Student: The target is a CSD domain-containing protein: MSINGKVKWFNPTKGYGFIAREDSEKDVFVHSSAVQEANLELNEGDQISFDITETPKGNSAINLQKN

The starting antibody Fv, numbered sequentially along each of its heavy (HC) and light (LC) chains, is: VH: EVQLVESGGGLVQPGGSLRLSCAASGFTFSDFFMNWVRQAPGKGLEWVGEIISYLGLVTTHYAESVKGRFTISRDDSKNSLYLQMNSLKTEDTAVYYCARLQNDGFGWNSDEYLSAPWGQGTTVTVSS VL: DIVMTQTPLSLSVTPGQPASISCKSSQSISTLGGDFFLNWVLQKPGQSPQRLIYEGSNRDSGVPDRFSGSGSGTDFTLKISRVEAEDVGVYYCMQSRGSTTFGQGTKLEIK

This is the structural model for those sequences.
């Protein structure tokens, strides 16, 4: 099920950021690998939709699409 | 108890090499991004670099003053962080700290996420 | 790199009196949601640095409530409402929006 959110911040040099979720008060991590796979550029405040994948280190956003 | 313990400092000549280690305990080391910070005698804090890992993908970033000469690595199975220093200069003389500097990593809703431990430091002296 | 400029660089305070330290960044380090990248660090004499304030205004565990952080954008302030002898040391602001950088430090001494 796709989730909507807003890019809280993303640092392309460091290769990660966080997304504020519409469905939760908890933010979700996003890695540059997911951004590159989606062929996007993420900027603070961008509205996006995404899926959450569980990793051994916690949840990450994947399958990103700009709204 | 969260601990970071640096080792490997010493006296080295300009142009030499030295490898620092940082042993971590009391937290899930593999969940966190790690930093090296240094402090020259009588000076302020200077960030050296960071190591960021995600699902086997590893990236490192360095201050311009050390780029190309220093390499950060980690071994999560040994809860260890490393700093390989090559082509050392007298201006690299400092106490070197390993640290978690800010709330980052994956476990953002756990108590571990909200801590920012620093080690005790290890002294590197680069002198003829 | 983002330059962090602290004022004053040295501060001598009578016990029980307030102290205030300014930190200015060369560009905004705030986000729409907050000041996630601004921390304050204290290095007491002979000790390693320790974080006092994270994300602009949150005190770390064990930090007395006489310490407070405020500000946004490019201007940030650390205040100590009543300075005590144990507060001596060097205070640094730091940002991690870009490559991490520290202010020059503010040395706090008891008068």

Everything said here about structures and binding comes from computed predictions, not measurements.

What happens in the first step, HC I52A with HC Y113W?

Tutor: Predicted affinity is lower, so the starting design remains the reference, the one each step builds on. HC I52 in CDR-H2 lies against target K14 and Y16, while HC Y113 in CDR-H3 only grazes target F18. Alanine may leave a gap, but the variant cannot be placed reliably, so its contacts are unknown.

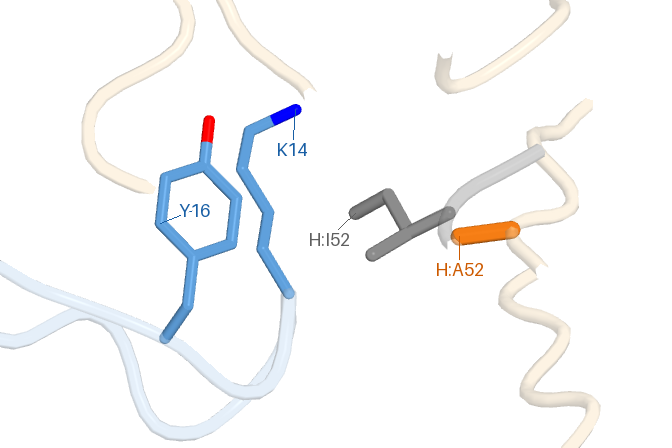
HC I52A beside target K14 and Y16, with the old side chain gray, the new one orange and target residues blue. These views use one predicted model apiece and draw its polar contacts as dashes; the discussion ignores those that don't recur across predictions.

Student: What about HC S53I with HC Q102F?

Tutor: Predicted affinity is about the same, and neither is kept. In CDR-H2, HC 53 goes from no stable contact to brushing target K57. In CDR-H3, HC Q102 skims target Y16, and phenylalanine skims K14 too. The added hydrophobic bulk seems to find little to cover.

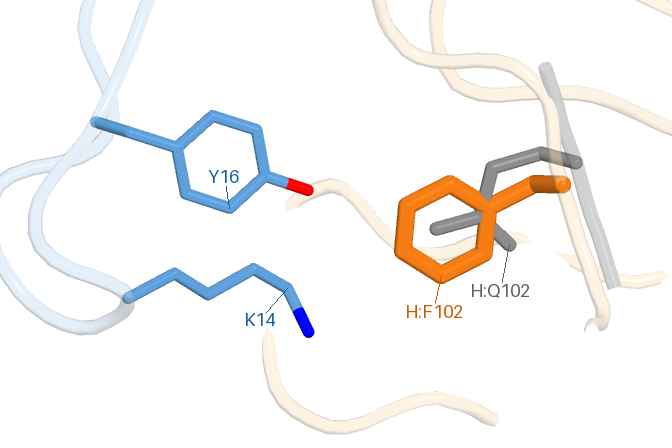
HC Q102F with target K14 and Y16.

Student: And HC I52V with LC R97Y?

Tutor: This is a poorer predicted binder, so the reference stays. LC R97 in CDR-L3 has a salt bridge to target E44 and a backbone hydrogen bond to target N11. Again the variant has no trustworthy placement. Both steps that shorten HC I52 lose, suggesting its bulk matters, though neither isolates it.

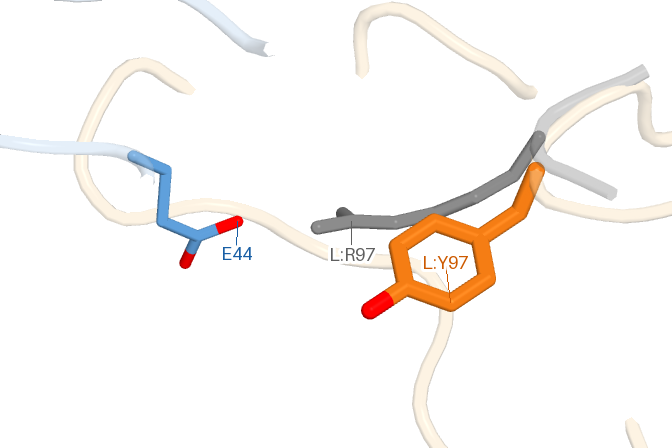
LC R97Y with target E44.

Student: How do HC G105R and HC F106W fare in CDR-H3?

Tutor: Predicted affinity is higher, and this becomes the reference. HC F106 rests on target F29 and K57, whereas tryptophan settles on target F18. HC W108 leaves target F18 and F29 and gains G58. The larger ring may suit that exposed aromatic surface. The arginine makes no lasting contact where glycine grazed target F18 and F29, so any contribution from it is unexplained.

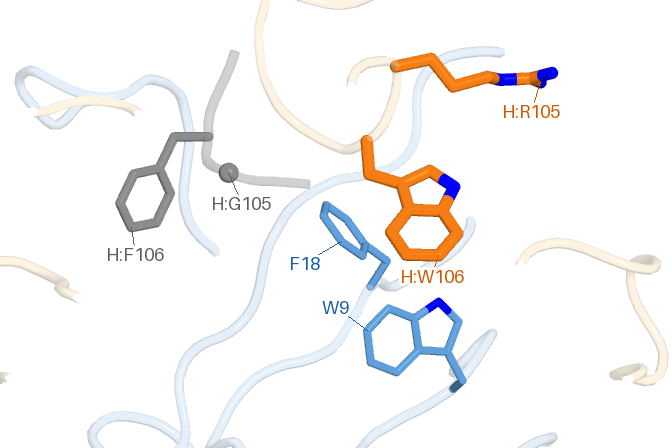
HC F106W and G105R with target W9 and F18, the old binder laid onto the new pose.

Student: What comes of HC Y54T with HC W108D?

Tutor: A poorer predicted binder, which is dropped. HC Y54 in CDR-H2 covers target F29, H31 and S60 and hydrogen-bonds to S60. Threonine keeps the first two and bonds to target H31, but loses S60. Aspartate replaces HC W108's packing against target K57 and G58 with glancing contacts, and HC F33 loses target F29. Reduced aromatic coverage is a plausible cause.

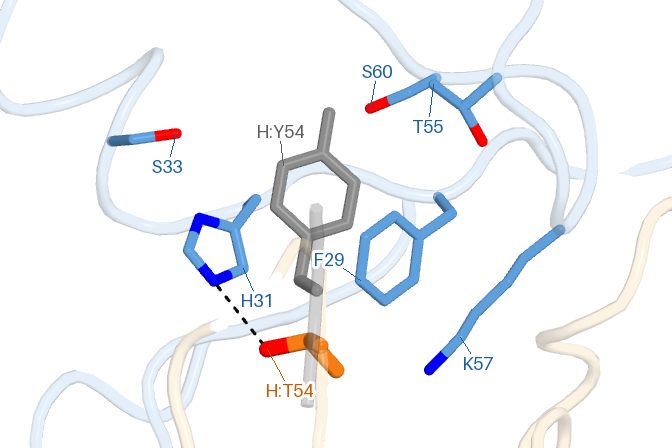
HC Y54T with target F29, H31, S60 and nearby residues.

Student: Suppose the substitutions are HC G107P and HC W108G?

Tutor: Predicted affinity is lower, and the reference holds. HC G107 only brushes target D27, while proline reaches target F18 and F29. However, HC 108 gives up target K57 and G58, and packing is lost between HC W106 and target F18, HC D31 and target K57, and HC Y54 and target S60. Changing backbone flexibility may reshape the loop at its neighbours' expense.

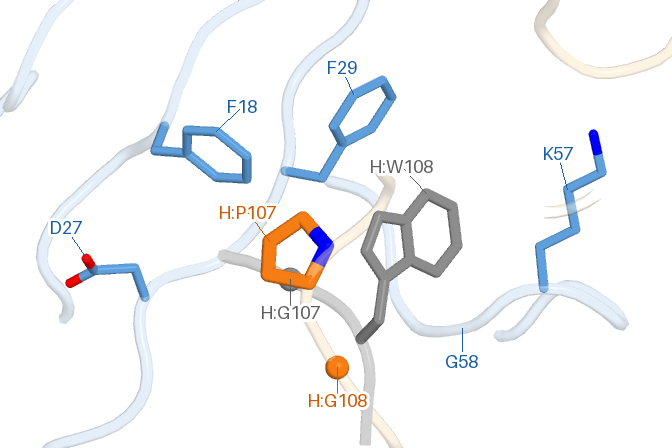
HC W108G and G107P with target F18, D27, F29, K57 and G58.

Student: What do HC Y54F and LC F37I do?

Tutor: They make a poorer predicted binder and are discarded. HC F54 still meets target F29 and H31, but without the hydroxyl it loses target S60, hydrogen bond included. LC 37 in CDR-L1 touches target W9 either way. Both replacements of HC Y54 lose S60, which points to the hydroxyl, although each comes with another substitution.

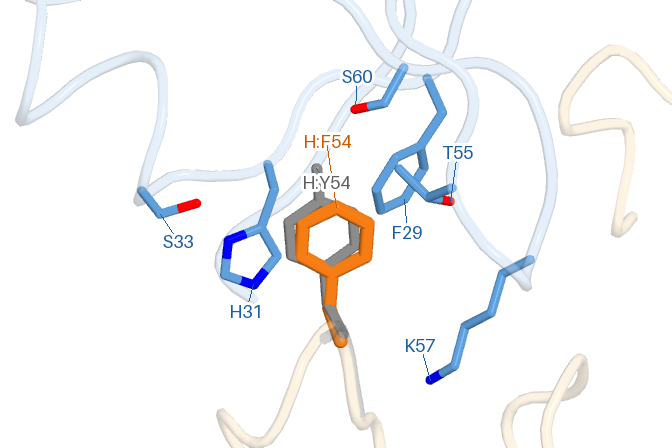
HC Y54F with target F29, H31, S60 and nearby residues.

Student: How about LC L32Y with LC R97S?

Tutor: Predicted affinity is lower, so neither carries forward. LC L32 in CDR-L1 holds target E44 through packing and a backbone hydrogen bond, but tyrosine here finds no stable partner. LC S97 keeps the backbone bond to target N11 and loses the salt bridge. Releasing target E44 from both positions probably hurts.

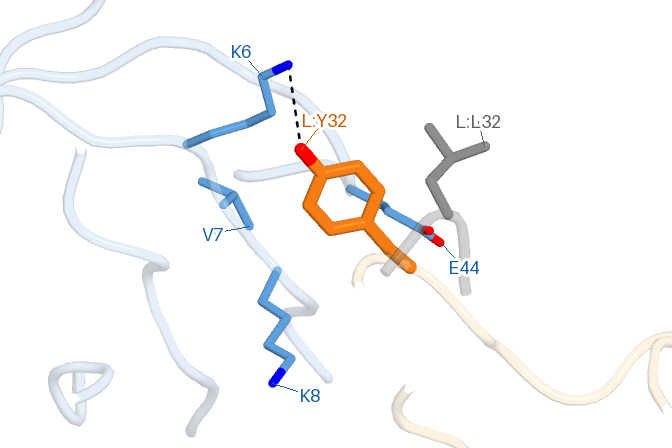
LC L32Y with target K6, V7, K8 and E44.

Student: And LC F37M with LC R97Y?

Tutor: This is a better predicted binder and the new reference. LC Y97 trades the salt bridge for a hydrogen bond to target E44, keeps target N11, and adds packing and a backbone bond to target W9. Tyrosine seems to suit a site offering both a ring and a carboxylate. Methionine maintains LC 37's contact with target W9, while LC T31 and L32 gain target K8. The credit belongs to the pair.

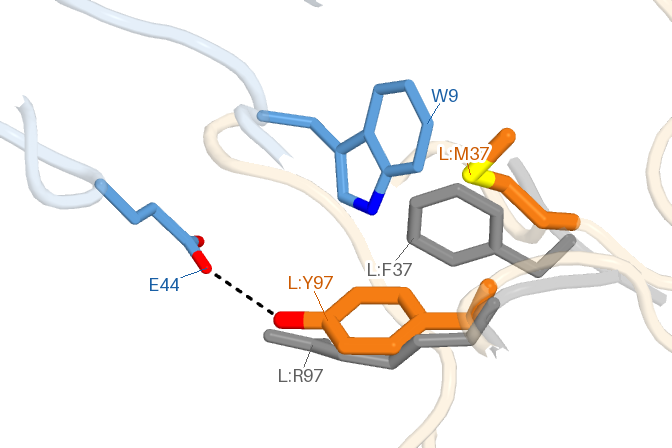
LC R97Y and F37M with target W9 and E44.

Student: What follows from HC D31F with LC L32Y?

Tutor: Predicted affinity is higher, and both join the reference. In CDR-H1, HC 31 loses a backbone bond to target K57, but its new ring lies against both P56 and K57. LC Y32 gives up leucine's backbone bond to target E44, keeps its other contacts with K6, K8 and E44, and adds G45 and a hydrogen bond to K6. Rings can cover the nonpolar parts of proline and lysine, which may help here. The same tyrosine found no partner alongside LC S97, so its surroundings appear to matter.

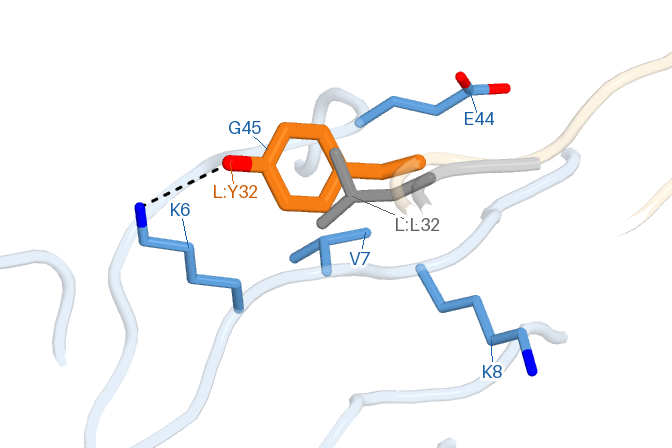
LC L32Y with target K6, V7, K8, E44 and G45.

Student: Where do HC L55E and HC W108N lead?

Tutor: To a comparable predicted binder, leaving the reference unchanged. HC 55 in CDR-H2 meets target T55 with either side chain. Asparagine loses HC W108's packing against target F29 and K57, but HC W106 picks up both, perhaps compensating.

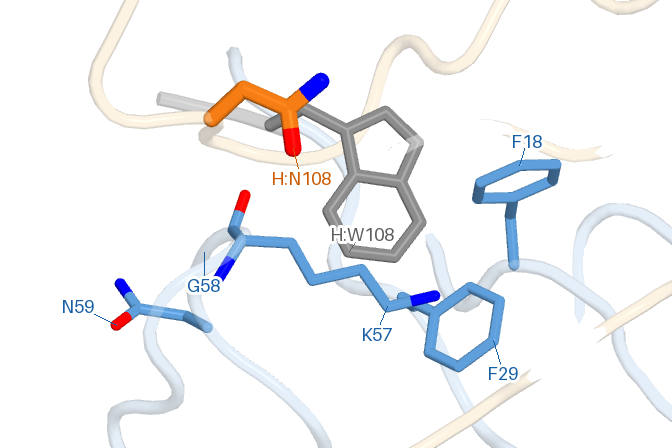
HC W108N with target F18, F29, K57, G58 and N59.

Student: And HC W108G with LC S30A?

Tutor: Predicted affinity hardly moves, and neither is adopted. Glycine only skims target K26, and HC W106 again takes over target F29 and K57. LC 30 in CDR-L1 stays at the fringe of target E44. HC W108 thus looks replaceable when its neighbour can fill in.

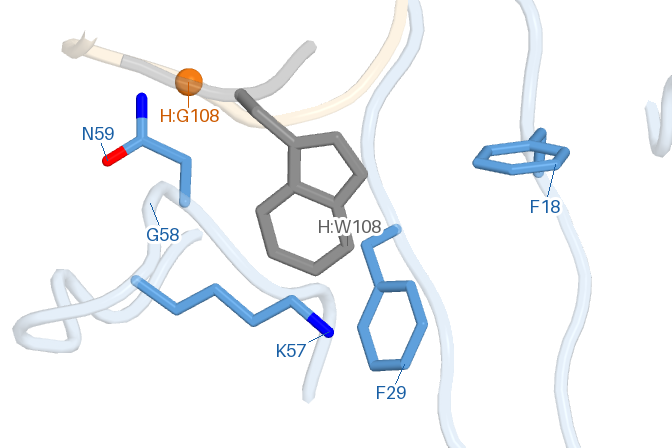
HC W108G with target F18, F29, K57, G58 and N59.

Student: What about HC G107L with HC N109E?

Tutor: Predicted affinity is much lower, so the reference stands. Two bonds between backbones disappear, HC G107 to target D27 and HC N109 to target K57. Leucine instead touches target K57, glutamate forms a salt bridge with target K26, and HC W108 loses target F29 and K57. The new contacts apparently cannot replace the close backbone fit of CDR-H3.

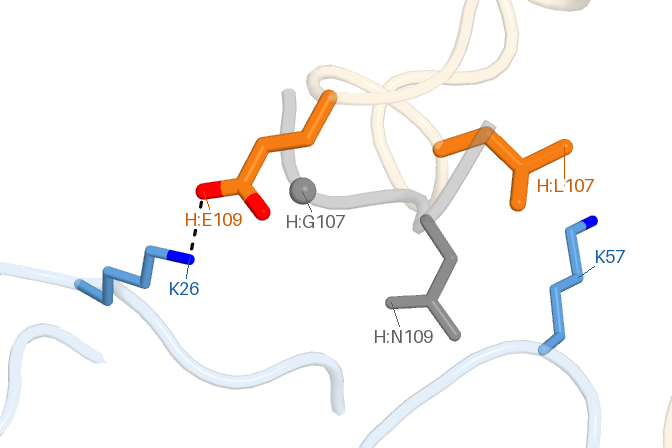
HC N109E and G107L with target K26 and K57, the old binder laid onto the new pose.

Student: How does HC E50D with HC D104M turn out?

Tutor: It is a far poorer predicted binder and is set aside. HC 50 in CDR-H2 keeps its salt bridge to target K14. In CDR-H3, HC D104 sits against target F18, whereas methionine merely grazes target Y16. HC F33 also loses target F29, HC I52 loses target Y16, and LC Y32 loses its backbone bond to target K8. The disturbance seems to spread across several loops, and either substitution could start it.

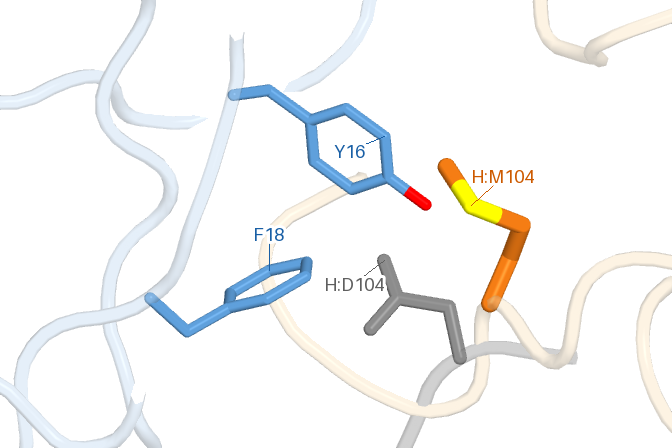
HC D104M with target Y16 and F18.

Student: What is the effect of HC S53T with LC T100Y?

Tutor: Higher predicted affinity, making this the reference. HC 53 loses its faint touch on target K57, and LC 100 in CDR-L3 brushes target K14 before and after. LC S96 gains a backbone bond to that lysine, but HC E50 loses its salt bridge to it and HC W106 loses target D27. These contacts do not clearly explain the gain.

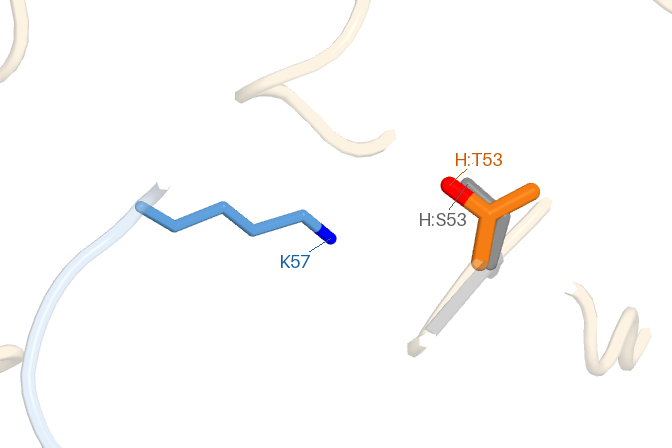
HC S53T with target K57.

Student: And HC R105G with HC W108G?

Tutor: The pair gives a much poorer predicted binder and is rejected. HC R105 sits near the like charge of target K8, so one might expect relief from glycine, which just grazes target F18. Yet HC 108 loses target K57, and LC Y97 loses target W9 and its hydrogen bond to target E44. Since HC W108G was tolerated once, the arginine may matter indirectly, perhaps by shaping the loop.

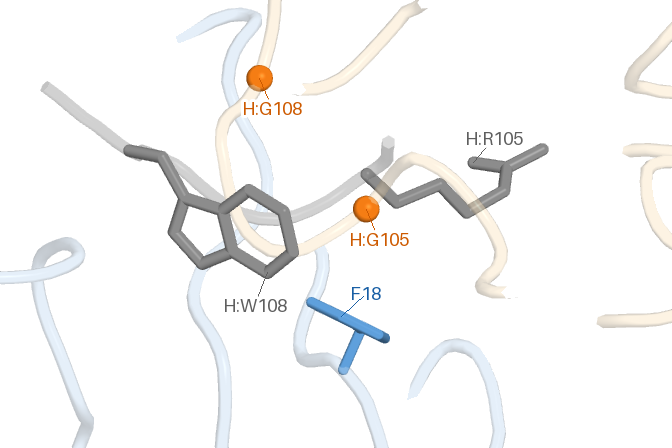
HC W108G and R105G with target F18, the old binder laid onto the new pose.

Student: What happens with HC F33Y and LC Y32A?

Tutor: Predicted affinity is lower, and the reference is retained. HC F33 in CDR-H1 spans target Y16 and F29, while tyrosine holds only Y16. LC A32 keeps target K8 and gains E44, but no longer reaches K6 or G45. Either loss of ring coverage could be responsible.

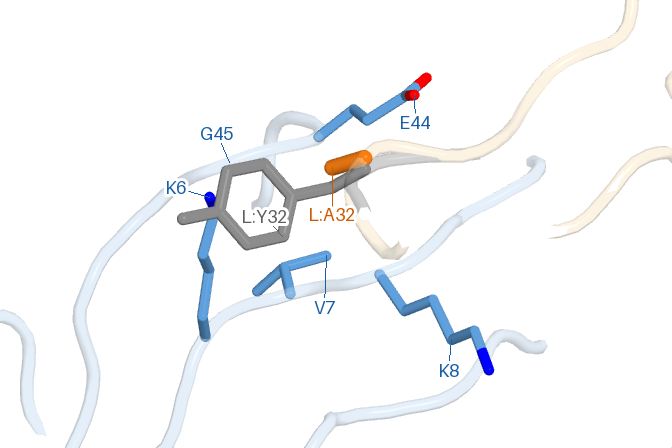
LC Y32A with target K6, V7, K8, E44 and G45.

Student: And HC R105G with HC W106Y?

Tutor: Predicted affinity is far lower, so neither is kept. HC 106 moves from target F18 to F29, K57 and G58, and glycine only skims F18. LC T31 loses its packing and LC D35 its salt bridge with target K8, while LC Y97 loses its backbone bond to target W9. Both steps removing HC R105 disrupt light-chain contacts, which supports an organizing role without proving it.

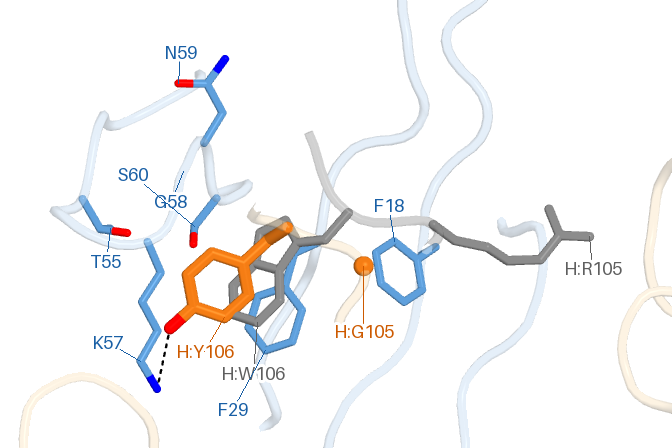
HC W106Y and R105G with target F18, F29, K57, G58 and nearby residues.

Student: Which design is best overall?

Tutor: The current reference, a far better predicted binder than the start, with a confidently modelled interface. It carries HC D31F, S53T, G105R and F106W, and LC L32Y, F37M, R97Y and T100Y.

Its sequence is: VH: EVQLVESGGGLVQPGGSLRLSCAASGFTFSFFFMNWVRQAPGKGLEWVGEIITYLGLVTTHYAESVKGRFTISRDDSKNSLYLQMNSLKTEDTAVYYCARLQNDRWGWNSDEYLSAPWGQGTTVTVSS VL: DIVMTQTPLSLSVTPGQPASISCKSSQSISTYGGDFMLNWVLQKPGQSPQRLIYEGSNRDSGVPDRFSGSGSGTDFTLKISRVEAEDVGVYYCMQSYGSYTFGQGTKLEIK

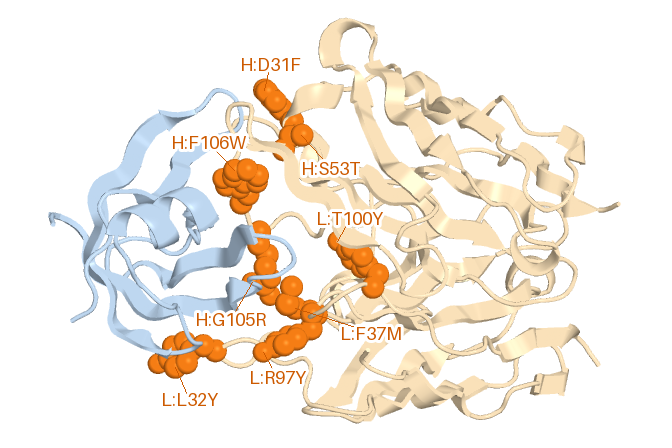
The whole final complex, target pale blue and binder pale orange, with side chains that differ from the start as orange spheres.

Student: So what does this target want from a binder?

Tutor: The predictions favor hydrophobic cover for its exposed rings: HC F33 and I52 at target Y16, HC F33 and Y54 at target F29, HC W106 at target F18, and LC M37 and Y97 at target W9. They favor tyrosine where a ring can also hydrogen-bond, as HC Y54 does with target S60 and LC Y97 with target E44.

Around the target's lysines, they favor packing combined with backbone bonds. HC F31 and N109 hold target K57, LC Y32 holds target K6 and K8, with a salt bridge from LC D35 to the latter, and HC I52 with LC S96 and G98 holds target K14.

Because substitutions come in pairs, advice on single positions is inference. Still, the predictions favor keeping HC D104, R105, G107 and N109 in CDR-H3, while HC L55, HC W108 and LC S30 look more tolerant. They argue against shortening HC I52, removing the hydroxyl of HC Y54, releasing target E44, or trading the backbone fit of CDR-H3 for new side-chain contacts.